Side-chain replacements in a nanobody against a RidA family protein

The starting design was a nanobody modelled against a helical face and the adjoining loops of a RidA family protein from Hyphomicrobiales. All structures and binding effects described here were computed, not measured in a laboratory. Residues are numbered sequentially along each chain, not by an antibody scheme.

Target: MTVKILSPKGAIAPTGTWSVGVRAGDFVFVAGMRGIEPSSNIMLEGEEARIRQAFTNMETIAASEGASLITCVRIVAYVTDMARLRPLVNKVQEELWHGGPYPPRTIVEVSKLNQDDIFEVEGTFYAPPKG

Starting design: EVQLQASGGGLVQPGGSLRLSCAASGIISRIYYMSWYRQAPGKQREVVATIFHTGNIYYQDSVEGRFTISRDMAKNTVYLQMNSLKPEDTAVYFCNALISGGEVYDYWGQGTQVTVSS

In silico complex, binder last:
């Protein structure tokens, strides 16, 4: 089984012992993404903006392999305040998934994310090679 | 059933320009994204550019700055403006789209040849 490490330009760059994504056969696995603007490496202001950027960072990596959020088959979302943030995650997902269909989702509350961020998301994509 | 009709290929000299277009027709409820792919001789088909329903755009590294993807939402049509063409851009170009007309399917148009040579 061959695994391809992904490193598309313009995407989040890994800063340590992790890859931003890998392809294994028909599936693409994307690392946890936060609301960081890739070109500046600056965490955005505003909770909704961070959530949207985190999903968009994931979308860029998936898109480099011909996948999209619609072909996402699994997400795990991490929030630091379930009651406040889960509605914002839902709002952003409704927009980005164009009203559906939506992937299977786990959403959990965690005590802390890196840099005191509020949201992180990882995803798996069904992305058979197109041709 | 949805059909994608691609056009605009041709022969140009290095440094030249071409504009591809691809129109989607049929029963269309939602378009999630439209993409251009290309396949050079002996190579795998690769994504060149994608425009998502949000307006977000992805470009392959080798074409960013030279190619521009755009769309006319009223006509369900996507365009690829290809400038500063290089011999390495020679390929058959394919339109691809993820579309709902009841169920969500991944549709392909016929290829259009782009040849860049002196």

The binder's CDR1 lay against the target's Ile70 and His98, while CDR2 covered the helix bearing Glu59 and Ala63 and reached Leu96. Side chains from CDR1, CDR3 and the framework gathered around the target's Lys130, and the framework's Asp61 held the target's Lys9. This design served as the current lead until a mutant bettered it.

The first mutant combined Y58R and L98Y. The binder's Tyr58 had rested on the target's Ala63 and Ser64, and its Leu98 on Ile70. With both replacements in place, predicted binding was far weaker. No reliable pose emerged, so neither could be blamed alone.

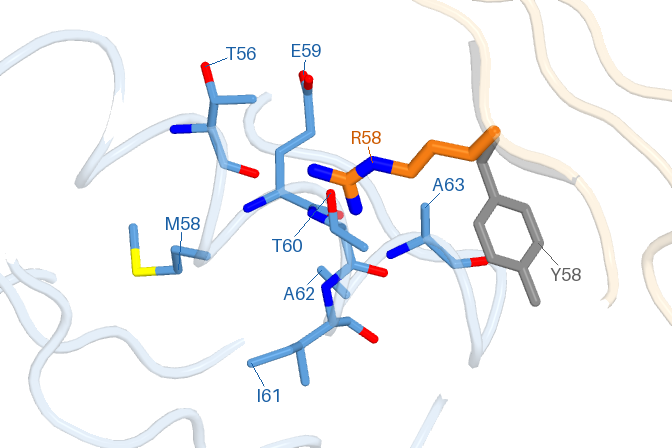
Y58R laid onto the earlier pose near target Glu59, Thr60 and Ala63, with the old side chain gray, the new one orange and target residues blue. Throughout, dashed lines are the polar contacts of just the one model drawn; some don't hold up in repeat predictions, and the text doesn't count them.

N96W replaced a CDR3 asparagine that hydrogen-bonded to the target's Lys130. It pushed predicted binding sharply downward. The model found no convincing placement, perhaps because an indole was too large for the crowded space around that lysine.

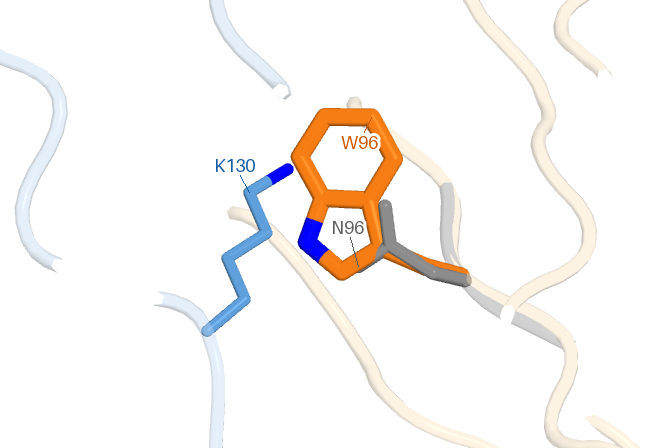
N96W laid onto the earlier pose beside target Lys130.

Y32T shortened a CDR1 tyrosine that lay against the target's Ile70 and His98 and hydrogen-bonded to the Gly100 backbone. This greatly impaired predicted binding and left the pose uncertain. Threonine probably could not span the gap the ring had filled.

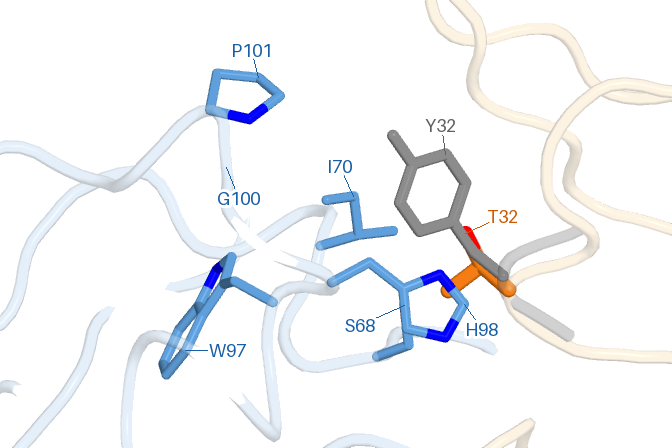
Y32T with target Ile70, His98 and Gly100.

Next, Y58R was paired with N96I, altering the binder's contacts with target Ala63, Ser64 and Lys130. The computed outcome was a steep decline, with no dependable pose. Isoleucine cannot offer lysine a side-chain hydrogen bond, but the arginine might equally have been responsible.

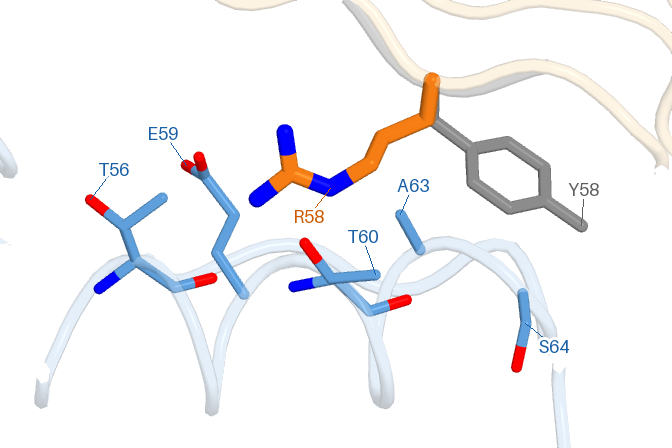
Y58R laid onto the earlier pose near target Glu59, Ala63 and Ser64.

H53R came with L98F. The binder's His53 had hydrogen-bonded to the backbone of target Glu95 and Leu96 and leaned on Leu96 and His98, while its Leu98 touched Ile70. The prediction was a large loss of affinity. Both new side chains were bigger, but without a trustworthy pose the cause stayed open.

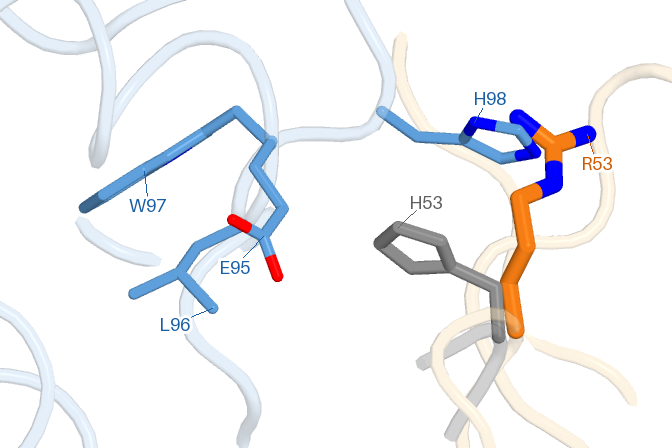
H53R laid onto the earlier pose near target Glu95, Leu96 and His98.

Y32A removed the ring that met the target's Ile70, His98 and Gly100. The binder was then predicted to hold far more loosely, and its placement was unresolved. Like threonine, alanine suggested that a small residue could not do this tyrosine's job.

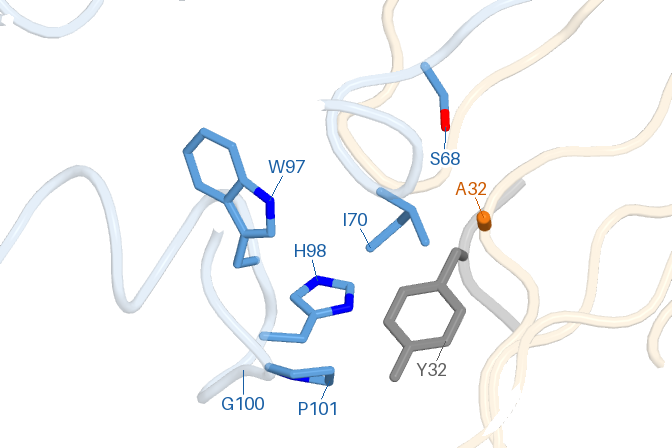
Y32A with target Ile70, His98 and Gly100.

R30T replaced a CDR1 arginine that lay along the target's His98 and hydrogen-bonded to its backbone. Predicted binding moved down. Threonine kept the packing but not the bond, probably for lack of reach. The binder's Tyr32 and His53 also lost their bonds to target Gly100 and Glu95, respectively.

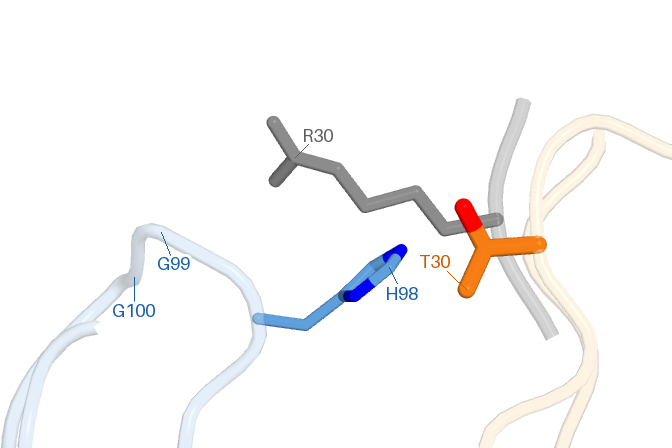
R30T with target His98, Gly99 and Gly100.

T54Q lengthened a CDR2 residue that only grazed the target's Glu95 and Leu96. It badly impaired modelled binding, and no credible pose remained. So light a contact hardly explained this, though there may have been little room for glutamine.

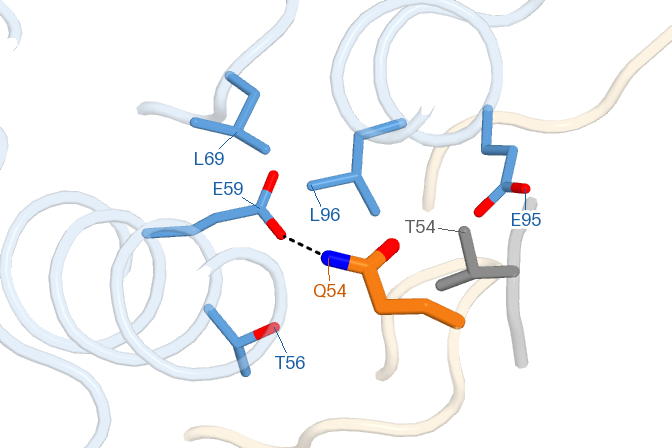
T54Q with target Glu59, Glu95 and Leu96.

Y58V and N96Y changed the binder residues touching target Ala63 and Ser64, and Lys130, respectively. The result was a decline in predicted binding. Val58 settled on the target's Thr60 and Ala63, Tyr96 lay against Lys130, and the binder's Val104 reached Pro101. Lys130 lost both the asparagine's hydrogen bond and its salt bridge to the binder's Asp106, a plausible cost, although the replacements were not separated.

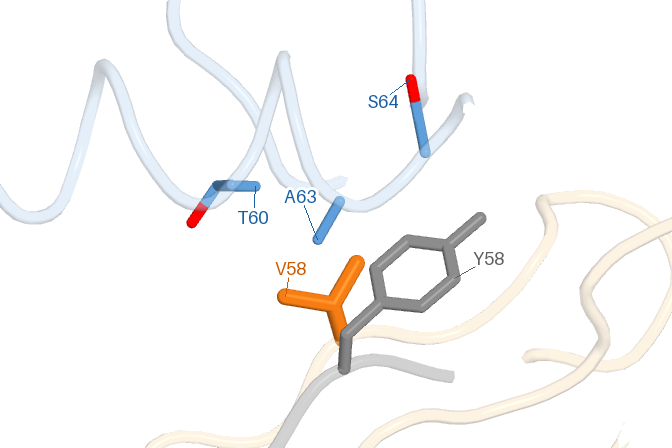
Y58V with target Thr60, Ala63 and Ser64.

L98E put an acid in place of the CDR3 leucine that touched the target's Ile70. The prediction was a large gain of affinity, and this mutant became the current lead. Glu98 still lay against Ile70, so the contacts did not explain the gain. Its methylenes may have preserved the packing while its carboxylate suited the polar surroundings, including the target's Ser68 and Thr71.

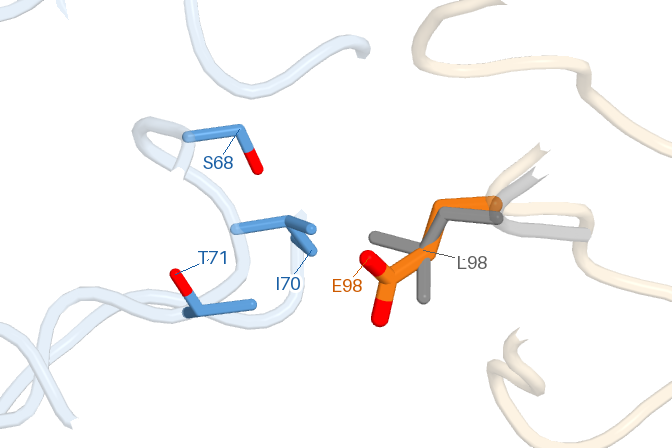
L98E with target Ser68, Ile70 and Thr71.

On that background, R30S and Y32G trimmed the CDR1 side chains that met the target's His98, Ile70 and Gly100. The binder was expected to bind much more loosely than the current lead. Its pose was uncertain, in keeping with the earlier truncations at either position.

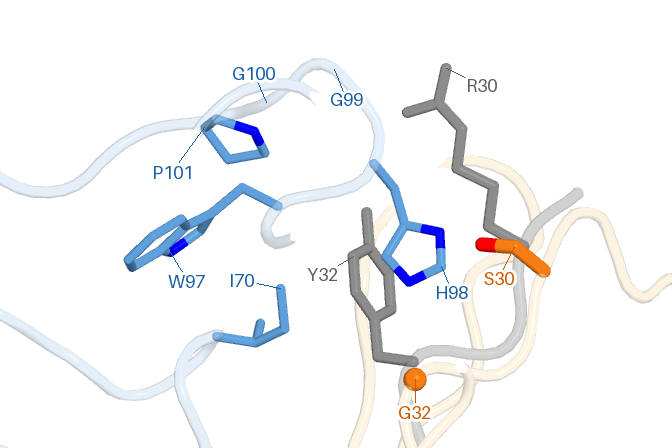
R30S and Y32G with target Ile70, His98 and Gly100.

R30Y exchanged the arginine bonded to the target's His98 for a ring. This pushed predicted binding downward. Tyrosine touched His98 without the backbone bond, and the binder's His53 let go of target Glu95 and His98. The binder's Asn56 gained contacts with target Thr56 and Thr60, suggesting a small shift toward that helix that did not repay the losses.

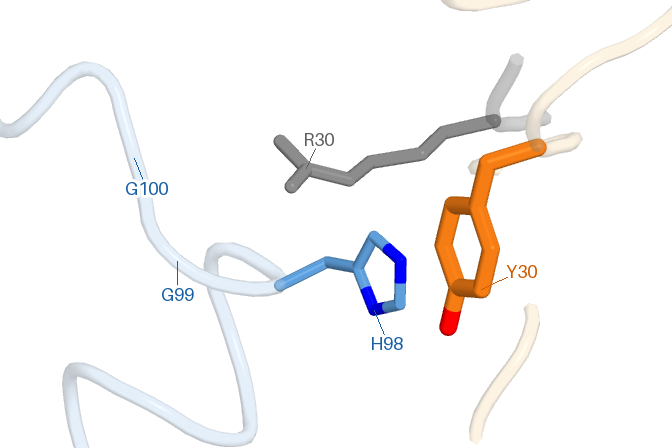
R30Y with target His98, Gly99 and Gly100.

F52H and N56H both fell in CDR2. Phe52 had covered the target's Glu59, Ala63 and Ser68, whereas Asn56 only brushed target Thr56 and Glu59 in the current lead. The pair severely impaired predicted binding, leaving no reliable pose. Losing the broad nonpolar ring was a reasonable suspect, though untested alone.

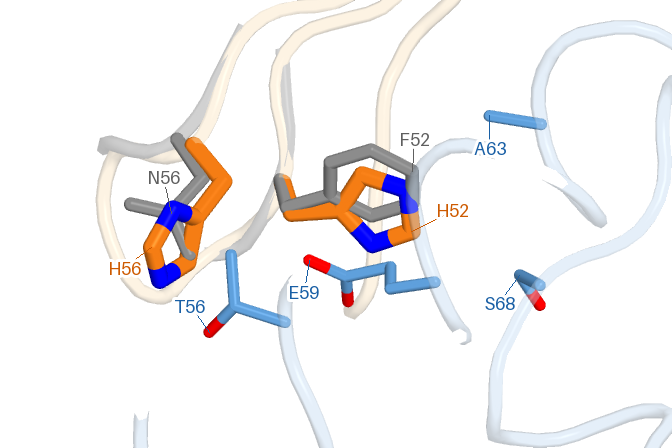
F52H and N56H laid onto the earlier pose near target Thr56, Glu59, Ala63 and Ser68.

R30K and F52P replaced the arginine on target His98 and the ring over Glu59, Ala63 and Ser68. The computed outcome was a steep decline, without a settled pose. Lysine kept the charge, while proline removed the ring and may have distorted CDR2, but their shares were unknown.

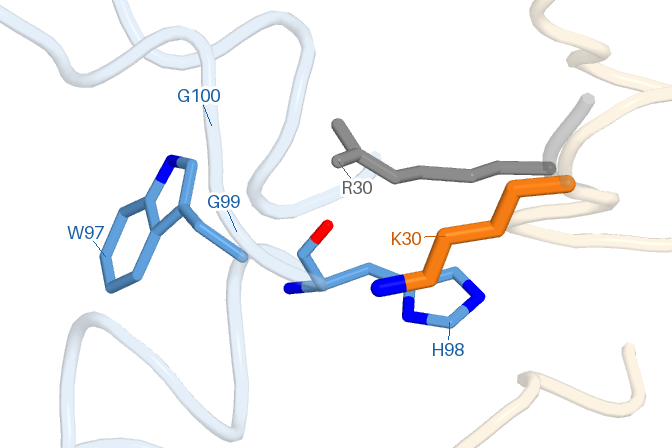
R30K laid onto the earlier pose near target Trp97, His98 and Gly100.

N56L made the binder's light contact with target Thr56 and Glu59 nonpolar. The prediction was a loss of affinity. Leucine packed against both residues, but covering a carboxylate without offering a hydrogen bond may have cost more than the packing returned.

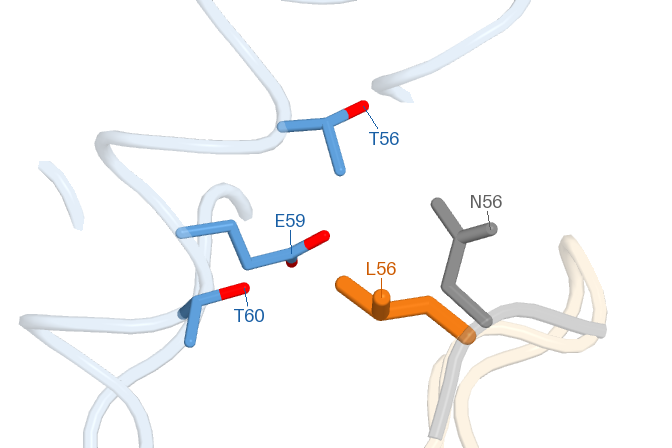
N56L with target Thr56, Glu59 and Thr60.

R30Q put a neutral amide in place of the arginine on the target's His98. With it, predicted binding was far weaker. Yet glutamine kept both the packing and the backbone bond. The binder's His53 lost its bond to target Glu95, and its Asn56 gained target Thr56 and Thr60, much as with R30Y. These contacts did not explain so large a drop, but they suggested that arginine supplied more than a hydrogen bond.

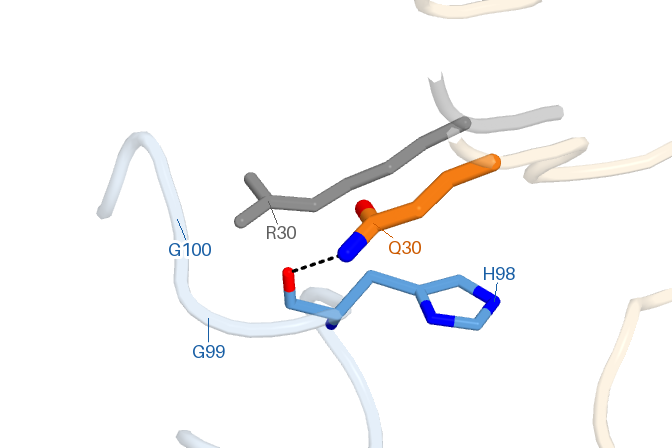
R30Q with target His98, Gly99 and Gly100.

Y33S came with D106E. The binder's Tyr33 had touched target Ser68 and hydrogen-bonded to Lys130, and its Asp106 had formed a salt bridge with that lysine. Together they pushed predicted binding upward, and this mutant became the current lead. Ser33 made no lasting contact, while the longer Glu106 kept the bridge and also lay along Lys130.

The binder's Tyr32 now bonded to target Glu59 instead of Gly100 and touched Ser68, and its Asn56 packed against target Thr56. Its Arg30 stopped packing on target His98, and its His53 lost the Glu95 bond. The smaller serine may have let CDR1 resettle, but neither replacement could be credited alone.

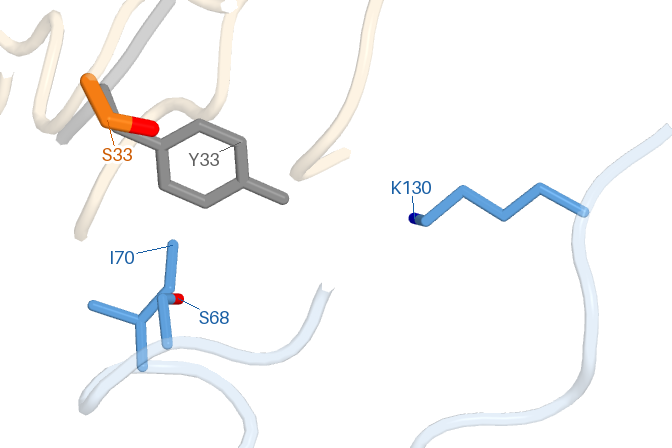
Y33S with target Ser68, Ile70 and Lys130.

E103V changed a CDR3 glutamate that had no persistent contact with the target. Predicted binding hardly moved, and the replacement was not kept. Valine also stayed clear, which probably explained the indifference. The binder's Tyr32 added packing on target Glu59, while its Asn56 lost its hold on target Thr56 and Glu59.

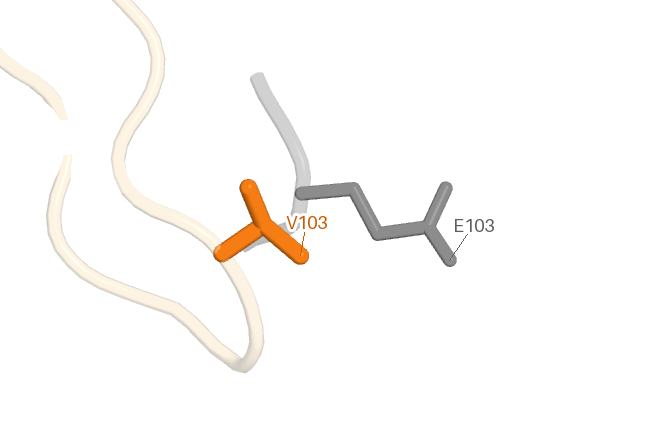
E103V, with no target residue close enough to be drawn.

The best design therefore carried Y33S, L98E and D106E, and was predicted to bind far better than the start. In its confidently modelled interface, the binder's Glu98 hydrogen-bonded to target Ser68, its Ser100 bonded to target His98, and its Tyr105 rested on Thr71.

Final design: EVQLQASGGGLVQPGGSLRLSCAASGIISRIYSMSWYRQAPGKQREVVATIFHTGNIYYQDSVEGRFTISRDMAKNTVYLQMNSLKPEDTAVYFCNAEISGGEVYEYWGQGTQVTVSS

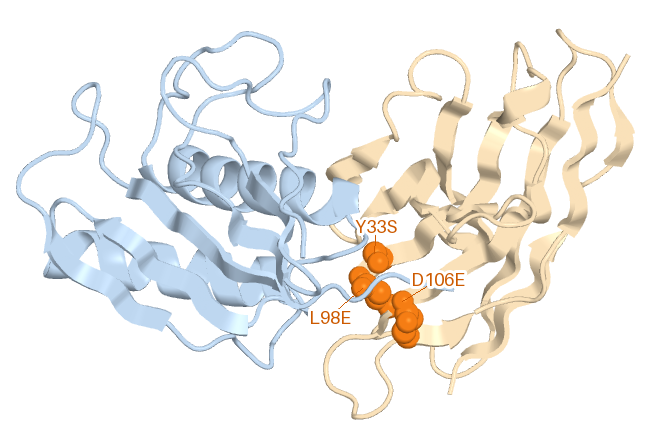
The whole final complex, with the target pale blue, the binder pale orange and side chains that differ from the start as orange spheres.

Overall, the predictions favored a large side chain at binder position 32, where tyrosine covered the target's Ser68 and Ile70, and glutamate at 98, beside the same residues. Around the target's Lys130 they favored an acid at binder position 106, with the framework's Tyr37 and Trp108 packed alongside, and serine at 33 when paired with Glu106. The binder's Phe52 and Tyr58 covered the Ala63 helix and its His53 held the target's Leu96 and His98, although these were only replaced in combinations. Arginine outperformed every alternative tried at binder position 30, despite making no steady contact in the final model.

The predictions argued against shrinking the binder's Tyr32, lengthening Thr54, putting bulk at 96, or placing leucine at 56, next to the target's Glu59. Added nonpolar packing was not enough by itself, and the favored designs combined aromatic cover with acidic side chains at the target's polar sites.